Substitutions in a nanobody against a bacterial carrier domain

The target is a bacterial carrier domain-containing protein, possibly represented here by just one domain.

Target sequence: MTLDRNNLLNYFQKHMGLDTHEIDDETRLFSSGLLDSFSMVDLIFFIEENAKFRVKPTEVNLDNLDSIQRILNFTQARGE

Starting nanobody (VHH): DVQLVESGGGLVQPGGSLRLSCAASGDIIIFDDMGWYRQAPGKQRELVATIYSDGSTKYADSVKGRFTISRDNAKNTVYLQMNSLRPEDTAVYYCNALNIDDGGSFYHYWGQGTLVTVSS

Structure prediction before any mutation:
Amino acid sequence: MTLDRNNLLNYFQKHMGLDTHEIDDETRLFSSGLLDSFSMVDLIFFIEENAKFRVKPTEVNLDNLDSIQRILNFTQARGE
Amino acid sequence: DVQLVESGGGLVQPGGSLRLSCAASGDIIIFDDMGWYRQAPGKQRELVATIYSDGSTKYADSVKGRFTISRDNAKNTVYLQMNSLRPEDTAVYYCNALNIDDGGSFYHYWGQGTLVTVSS
């Protein structure tokens, strides 16, 4: 099972207080400073809970997680 | 290989104080950000306090005004001063530390936890 865009936007708005009206799928989330490093840890917990797989330590990086599009691509690849 | 080792947990009466410490052992790594999580029986793990490389801090609403996080970069150690403890603070407390390399990879490290019990 993979996350979808709406689940992810909802999570960012409600749990991290991110103004989702100001971001698109390619907006950098962590490298831009919009979300802090501990938001990355919490995002991993959310992914594991909702997508039902364990994120490997080597997968925790900006290439996989620094935008909505990257997160969706990452979770879809693990869902296959 | 890096290990985080928590200490300072124990049994304390309501209203009491404890000071938790978390130190790295093994490889010499300078952590960017450090923090404390806790998990009470039957509950989800929650972020308690964070301290960033610039010295700024954040706290969960449930502990604001009672807990203080601090760090000693020379010792690669993070502390949690817990005052005015309540029974609902009873949990296993976990130290967490983050390292971000110049390639954009996030490394996060966890301790094994230290039990804090607040009970008469």
């Amino acid at each position: 099972m993979t996350l979808d865009r709406n689940n992810l936007l909802n999570y960012f708005q409600k749990h991290m207080g991110l103004d989702t009206h100001e971001i698109d799928d390619e907006t950098r989330l962590f490298s831009s400073g919009l979300l802090d490093s501990f938001s990355m840890v919490d995002l991993i917990f959310f992914i594991e809970e909702n997508a039902k797989f364990r994120v490997k330590p080597t997968e925790v990086n900006l290439d996989n997680l620094d935008s909505i599009q990257r997160i969706l691509n990452f979770t879809q690849a693990r869902g296959e | 290989d890096v290990q985080l080792v928590e200490s300072g947990g124990g049994l304390v009466q309501p209203g009491g104080s404890l000071r938790l410490s978390c130190a790295a052992s093994g490889d010499i790594i300078i952590f960017d950000d450090m923090g404390w999580y806790r998990q009470a029986p039957g509950k989800q793990r929650e972020l308690v306090a964070t301290i960033y490389s610039d010295g700024s801090t954040k706290y969960a609403d449930s502990v604001k005004g009672r807990f203080t996080i601090s760090r000693d970069n020379a010792k690669n150690t993070v502390y949690l001063q817990m005052n005015s403890l309540r029974p609902e603070d009873t949990a296993v407390y976990y130290c967490n530390a983050l390292n971000i390399d110049d390639g954009g990879s996030f490394y996060h490290y966890w301790g094994q936890g230290t039990l804090v019990t607040v009970s008469s």

Both chains are numbered sequentially, without an antibody numbering scheme. Every structure and binding effect described here is a prediction from computation, not a measurement.

The target's site comprises Ser37, Phe38, Met40, Val41, Asp42, Phe45, Glu49, Pro57 and Leu62 in helices, and Phe30, Asp36, Val60 and Asn61 in loops. The starting binder meets it with all three CDRs and with framework residues Tyr37, Arg45, Leu47 and Trp110. Each step makes substitutions in the running best, initially this design, and is compared with it.

Step 1. S105G in CDR3 is predicted to be harmless, ranking about level. Serine only grazes target Val60 and Asn61, and glycine does the same, so the hydroxyl appears to contribute little. The running best is unchanged.

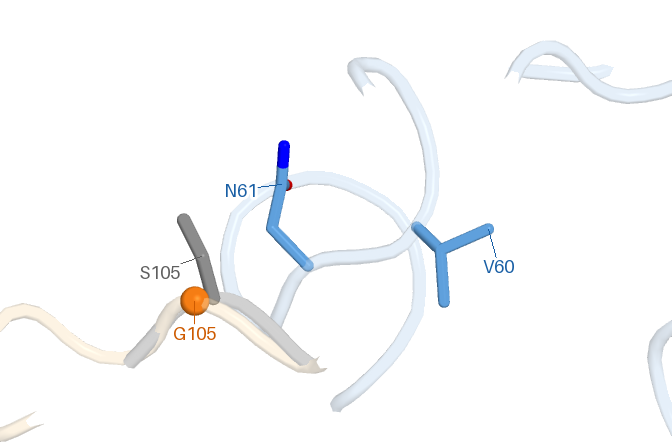
S105G beside target Val60 and Asn61, with the old side chain gray, the new one orange and target residues blue, as in all close-ups. Each close-up shows one of several predicted models, with close polar atoms joined by dashes; the description keeps to bonds found in a majority of the models.

Step 2. T50Y and Y52F in CDR2, with L98F and S105N in CDR3, are inferior by the score and are dropped. Binder Thr50, Tyr52 and Leu98 originally all lie against target Phe38, and Tyr52 also hydrogen-bonds to target Asp36. The variant cannot be placed reliably on the target. Crowding around Phe38 or loss of the tyrosine hydroxyl could be responsible, but the substitutions cannot be judged separately.

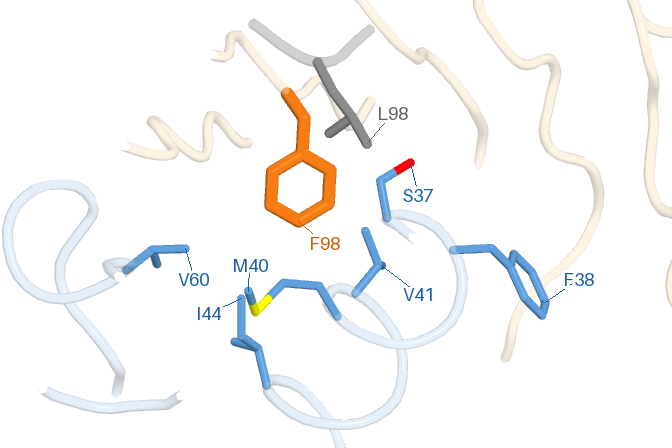
L98F with target Ser37, Phe38, Met40, Val41, Ile44 and Val60.

Step 3. F106V in CDR3 is predicted to be harmful. The phenylalanine rests against target Ser37, Met40, Val60 and Leu62, while its backbone hydrogen-bonds to that of Val60. With valine, no dependable complex emerges, perhaps because the short side chain cannot span this patch. Phe106 stays.

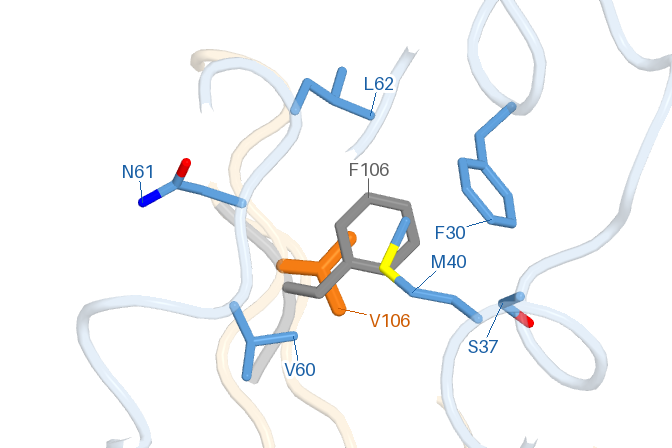
F106V among target Phe30, Ser37, Met40, Val60, Asn61 and Leu62.

Step 4. F106Q is inferior by the score and is discarded. Again the binding geometry is uncertain. Glutamine reaches farther than valine, but its flexible chain and polar amide are probably a poor substitute for a flat ring against target Met40, Val60 and Leu62.

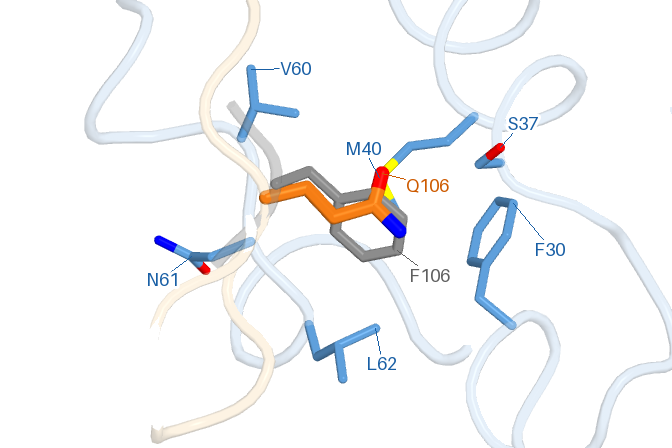
F106Q among target Phe30, Ser37, Met40, Val60, Asn61 and Leu62.

Step 5. G35Q in CDR1, Y52I in CDR2, and G104A and F106Y in CDR3 are together predicted to be harmful, and none is kept. In the running best, binder Gly35 skims target Phe38, Tyr52 hydrogen-bonds to target Asp36, and the backbones of Gly104 and Phe106 bond to target Leu62 and Val60. The variant yields no trustworthy complex, and with so much altered, no single substitution can be blamed.

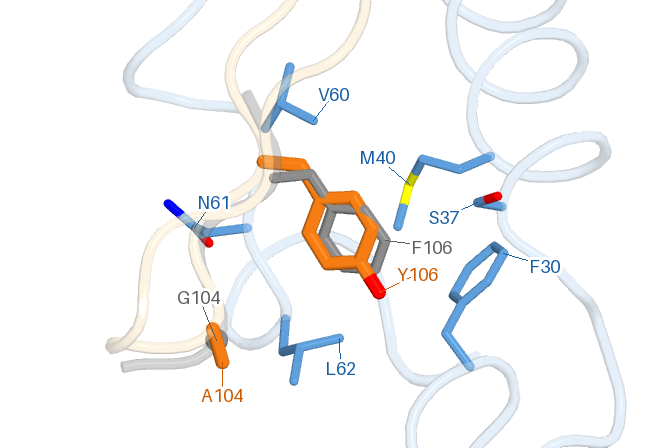
F106Y and G104A with target Phe30, Ser37, Met40, Val60, Asn61 and Leu62.

Step 6. H108I in CDR3 is superior by the score, by a wide margin. Histidine makes only glancing contact with target Val60, whereas isoleucine settles against target Val41. Replacing a polar ring with a branched hydrocarbon plausibly extends the hydrophobic contact that binder Tyr37, Leu98 and Trp110 already make with that valine. This design becomes the running best.

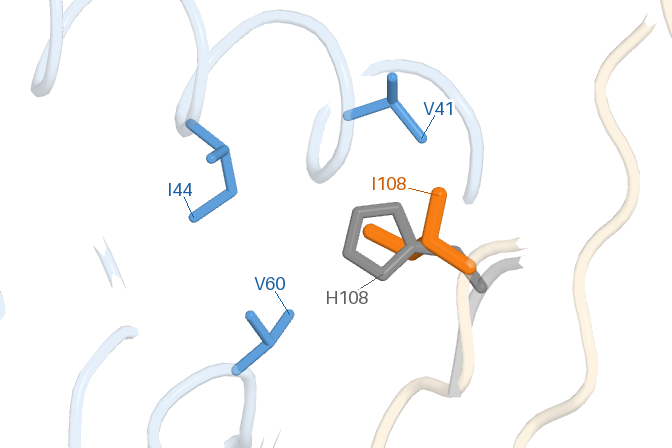
H108I near target Val41, Ile44 and Val60.

Step 7. G35S in CDR1 is predicted to be very harmful, and glycine is retained. Gly35 has only marginal contact with target Phe38, yet with serine the binder finds no convincing placement. One inference is that the absence of a side chain leaves room for the Phe38 ring and the binder residues around it.

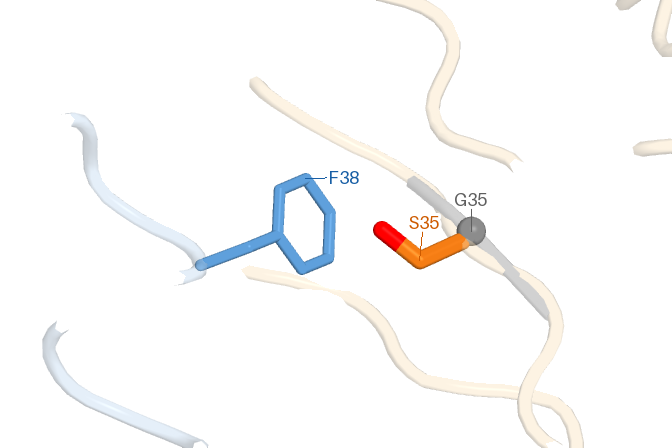
G35S, laid onto the earlier design's pose, beside target Phe38.

Step 8. D33N in CDR1 is far inferior by the score. The aspartate hydrogen-bonds to target Ser37 and touches Phe38, while the asparagine variant gives no reliable arrangement. The side chains are nearly the same size, which suggests that the charged carboxylate matters, probably as the better hydrogen-bond acceptor. Asp33 stays.

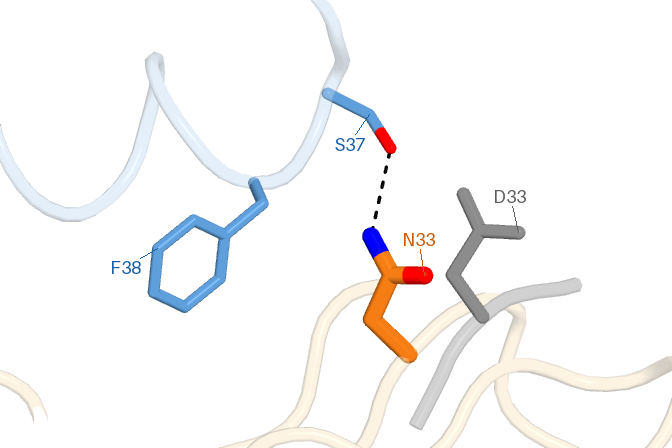
D33N beside target Ser37 and Phe38.

Step 9. D33N in CDR1, Y52G in CDR2, and I100L and S105T in CDR3 are predicted to be strongly harmful as a set, and are dropped. Asn33 still touches target Phe38 but lacks the hydrogen bond to Ser37. Gly52 gives up the tyrosine's contacts with target Asp36 and Phe38, and binder Leu98 loses target Phe38 and Val41. Leu100 reaches target Leu62, where isoleucine only brushed Ser37, and position 105 remains peripheral. The losses around Phe38 seem to outweigh the gain, though no substitution is isolated here.

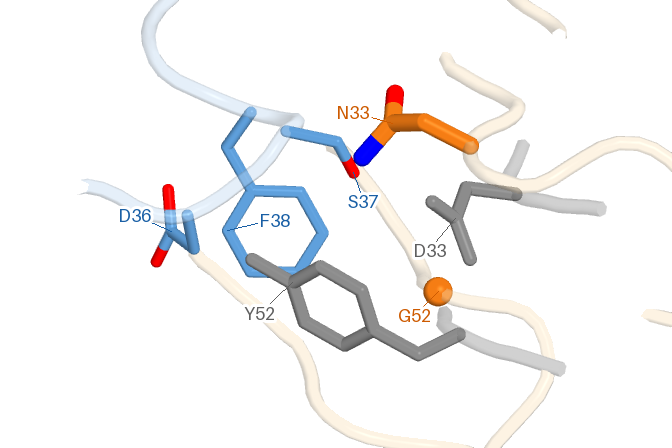
D33N and Y52G with target Asp36, Ser37 and Phe38.

Step 10. S105D in CDR3 is much inferior by the score and is not kept. Aspartate grazes target Val60 and Asn61 just as serine does, so the contacts do not explain the result. Since glycine is tolerated, the added negative charge near an acidic target is a possible cause.

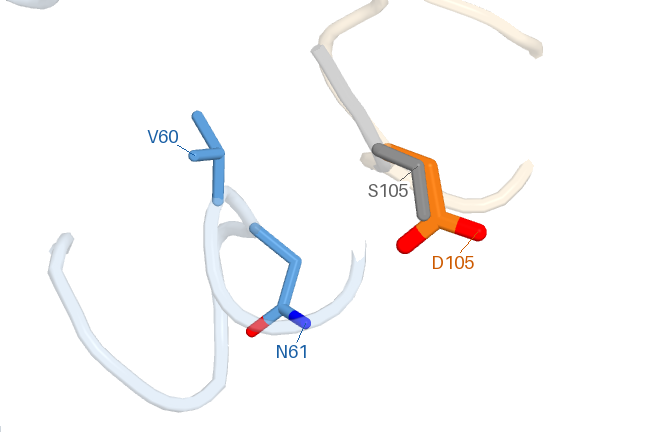
S105D beside target Val60 and Asn61.

Step 11. L98F in CDR3, now alone, is predicted to be very harmful. Like leucine, phenylalanine contacts target Ser37, Phe38 and Val41, and binder Asp33 gains some packing with Ser37. However, binder Tyr37 loses both target Val41 and its hydrogen bond to Asp42, and binder Arg45 parts from target Phe45. The larger ring seems to push the framework away from the helix. Leu98 stays.

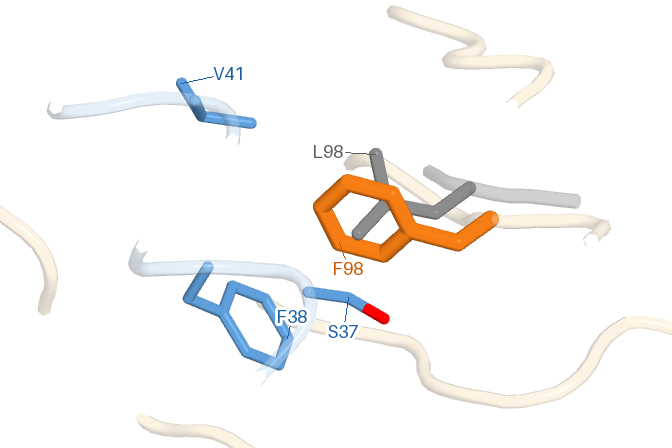
L98F against target Ser37, Phe38 and Val41.

Step 12. G104D in CDR3 is far inferior by the score, so glycine remains. The backbone hydrogen bond to target Leu62 survives and the aspartate adds contact with that leucine, but binder Phe106 loses its packing against target Val60. A side chain here may distort the loop, and a carboxylate could also be repelled by nearby target Asp63.

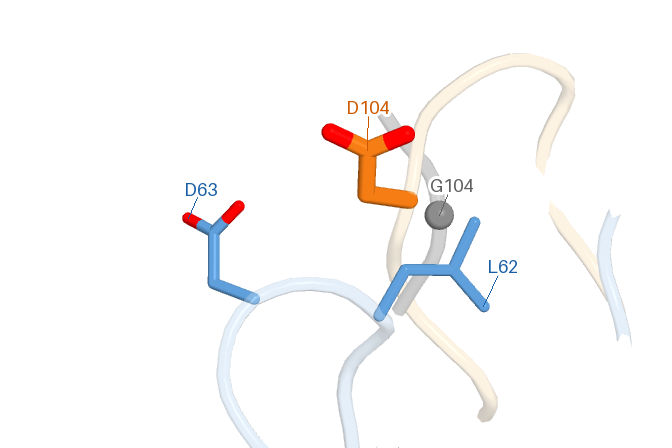
G104D near target Leu62 and Asp63.

Step 13. Y52S in CDR2 is predicted to be strongly harmful and is discarded. Tyrosine hydrogen-bonds to target Asp36 and lays its ring against Asp36 and Phe38. With serine, the complex is poorly defined. Serine keeps a hydroxyl but presumably lacks the reach and surface for either role, consistent with the poor showing of every variant that replaces this tyrosine.

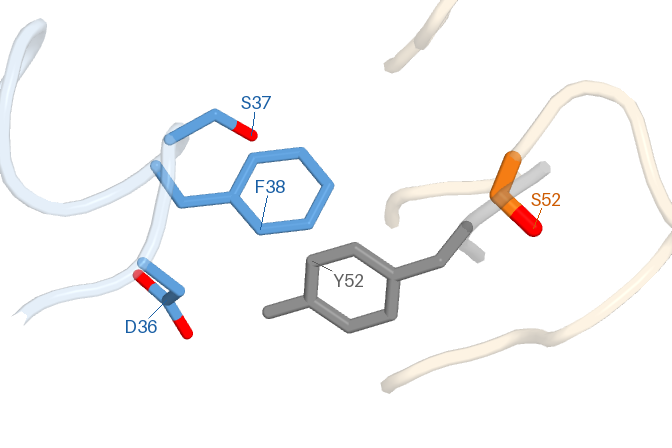
Y52S with target Asp36, Ser37 and Phe38.

Step 14. F106Y in CDR3, by itself, is superior by the score and joins the running best. Tyrosine preserves the contacts with target Ser37, Met40, Val60 and Leu62, along with the backbone bond to Val60. Keeping the ring probably explains why it is tolerated where valine and glutamine are not, but no new contact accounts for the gain. The result of step 5 thus more likely reflects its other substitutions, although that design also lacks Ile108.

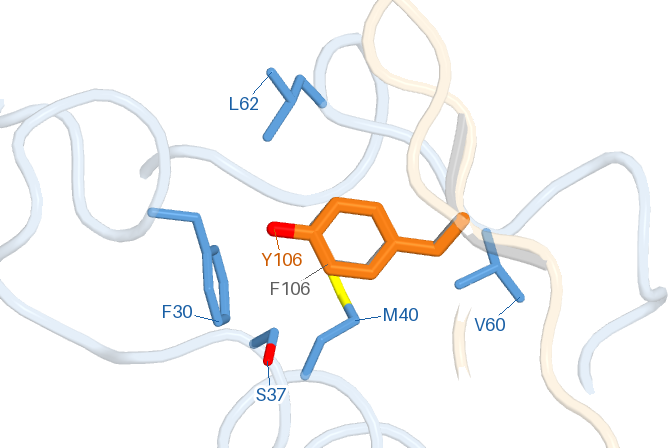
F106Y among target Phe30, Ser37, Met40, Val60 and Leu62.

Step 15. I108F in CDR3 is predicted to be very harmful. Where isoleucine contacts only target Val41, phenylalanine also reaches Phe38, Met40 and Val60. Meanwhile, binder Lys58 loses its salt bridge to target Asp36, binder Tyr52 loses target Phe38, and binder Leu98 loses target Ser37. The ring apparently makes room for itself by shifting the rest of the interface. Ile108 is retained.

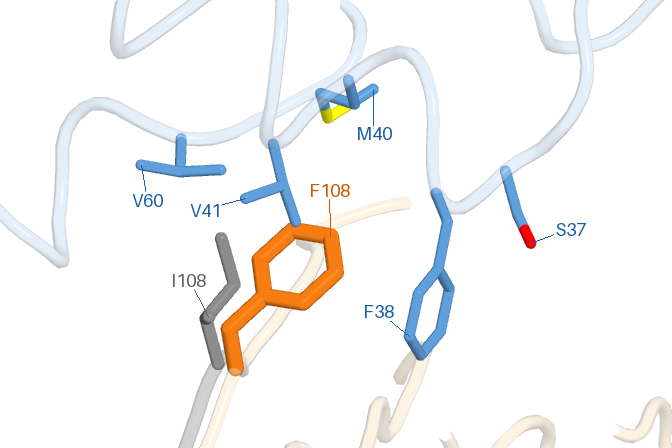
I108F with target Ser37, Phe38, Met40, Val41 and Val60.

Step 16. M34W in CDR1, S53R in CDR2, and L98I and S105N in CDR3 are together predicted to be helpful, and all are carried forward. Ile98 keeps leucine's contacts with target Ser37, Phe38 and Val41 at the same side-chain size. As before, position 34 only skims target Phe38, position 105 grazes Val60 and Asn61, and position 53 has no lasting contact with the target. These contacts do not explain the gain, which belongs to the set as a whole.

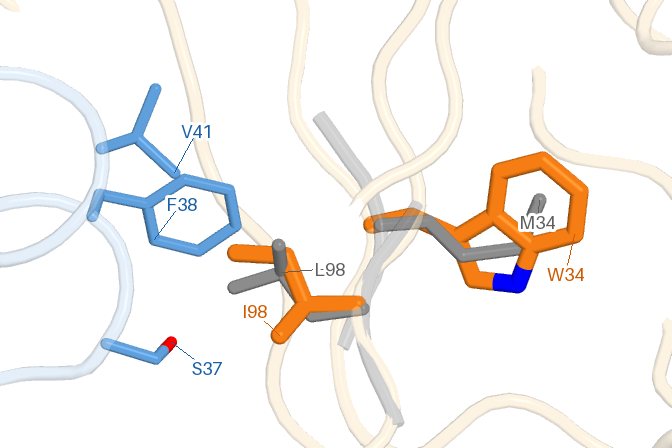
L98I and M34W with target Ser37, Phe38 and Val41.

The overall best is the design from step 16, carrying M34W, S53R, L98I, S105N, F106Y and H108I. It is far superior to the start by the score, and its interface is predicted with confidence.

Final sequence: DVQLVESGGGLVQPGGSLRLSCAASGDIIIFDDWGWYRQAPGKQRELVATIYRDGSTKYADSVKGRFTISRDNAKNTVYLQMNSLRPEDTAVYYCNAINIDDGGNYYIYWGQGTLVTVSS

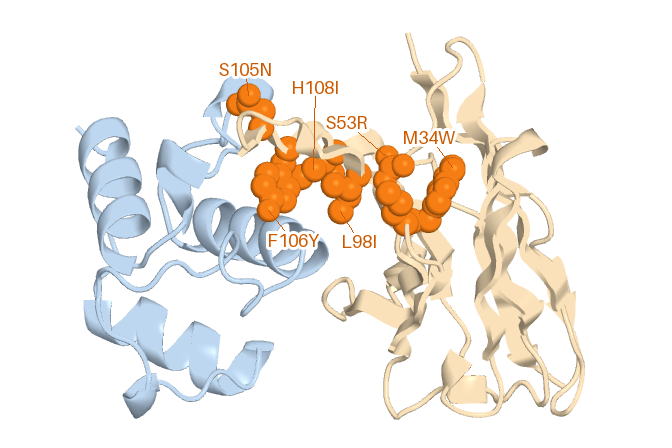
The whole final complex, with the target pale blue, the binder pale orange and side chains that differ from the start as orange spheres.

For this target, the predictions favor a binder that closely surrounds Phe38 and Val41. Binder Leu47, Thr50 and Tyr52 enclose Phe38, with glycine at 35 apparently leaving it room. Medium-sized aliphatic side chains suit the center: leucine or isoleucine at 98, and isoleucine at 108. The target's Met40, Val60 and Leu62 patch favors an aromatic ring at binder position 106, preferably tyrosine, with glycine at 104 and backbone hydrogen bonds from both positions.

Around this core, the modelled interface pairs binder Asp33 with target Ser37, and binder Tyr52 and Lys58 with target Asp36. In the framework, Tyr37 and Gln44 hydrogen-bond to target Asp42 and Glu49, respectively, while Arg45 and Trp110 cover target Phe45. The predictions disfavor phenylalanine at binder positions 98 and 108, aspartate at 104 and 105, valine or glutamine at 106, and the tested replacements of Asp33, Gly35 and Tyr52. They favor added contact only where the existing interactions stay in place.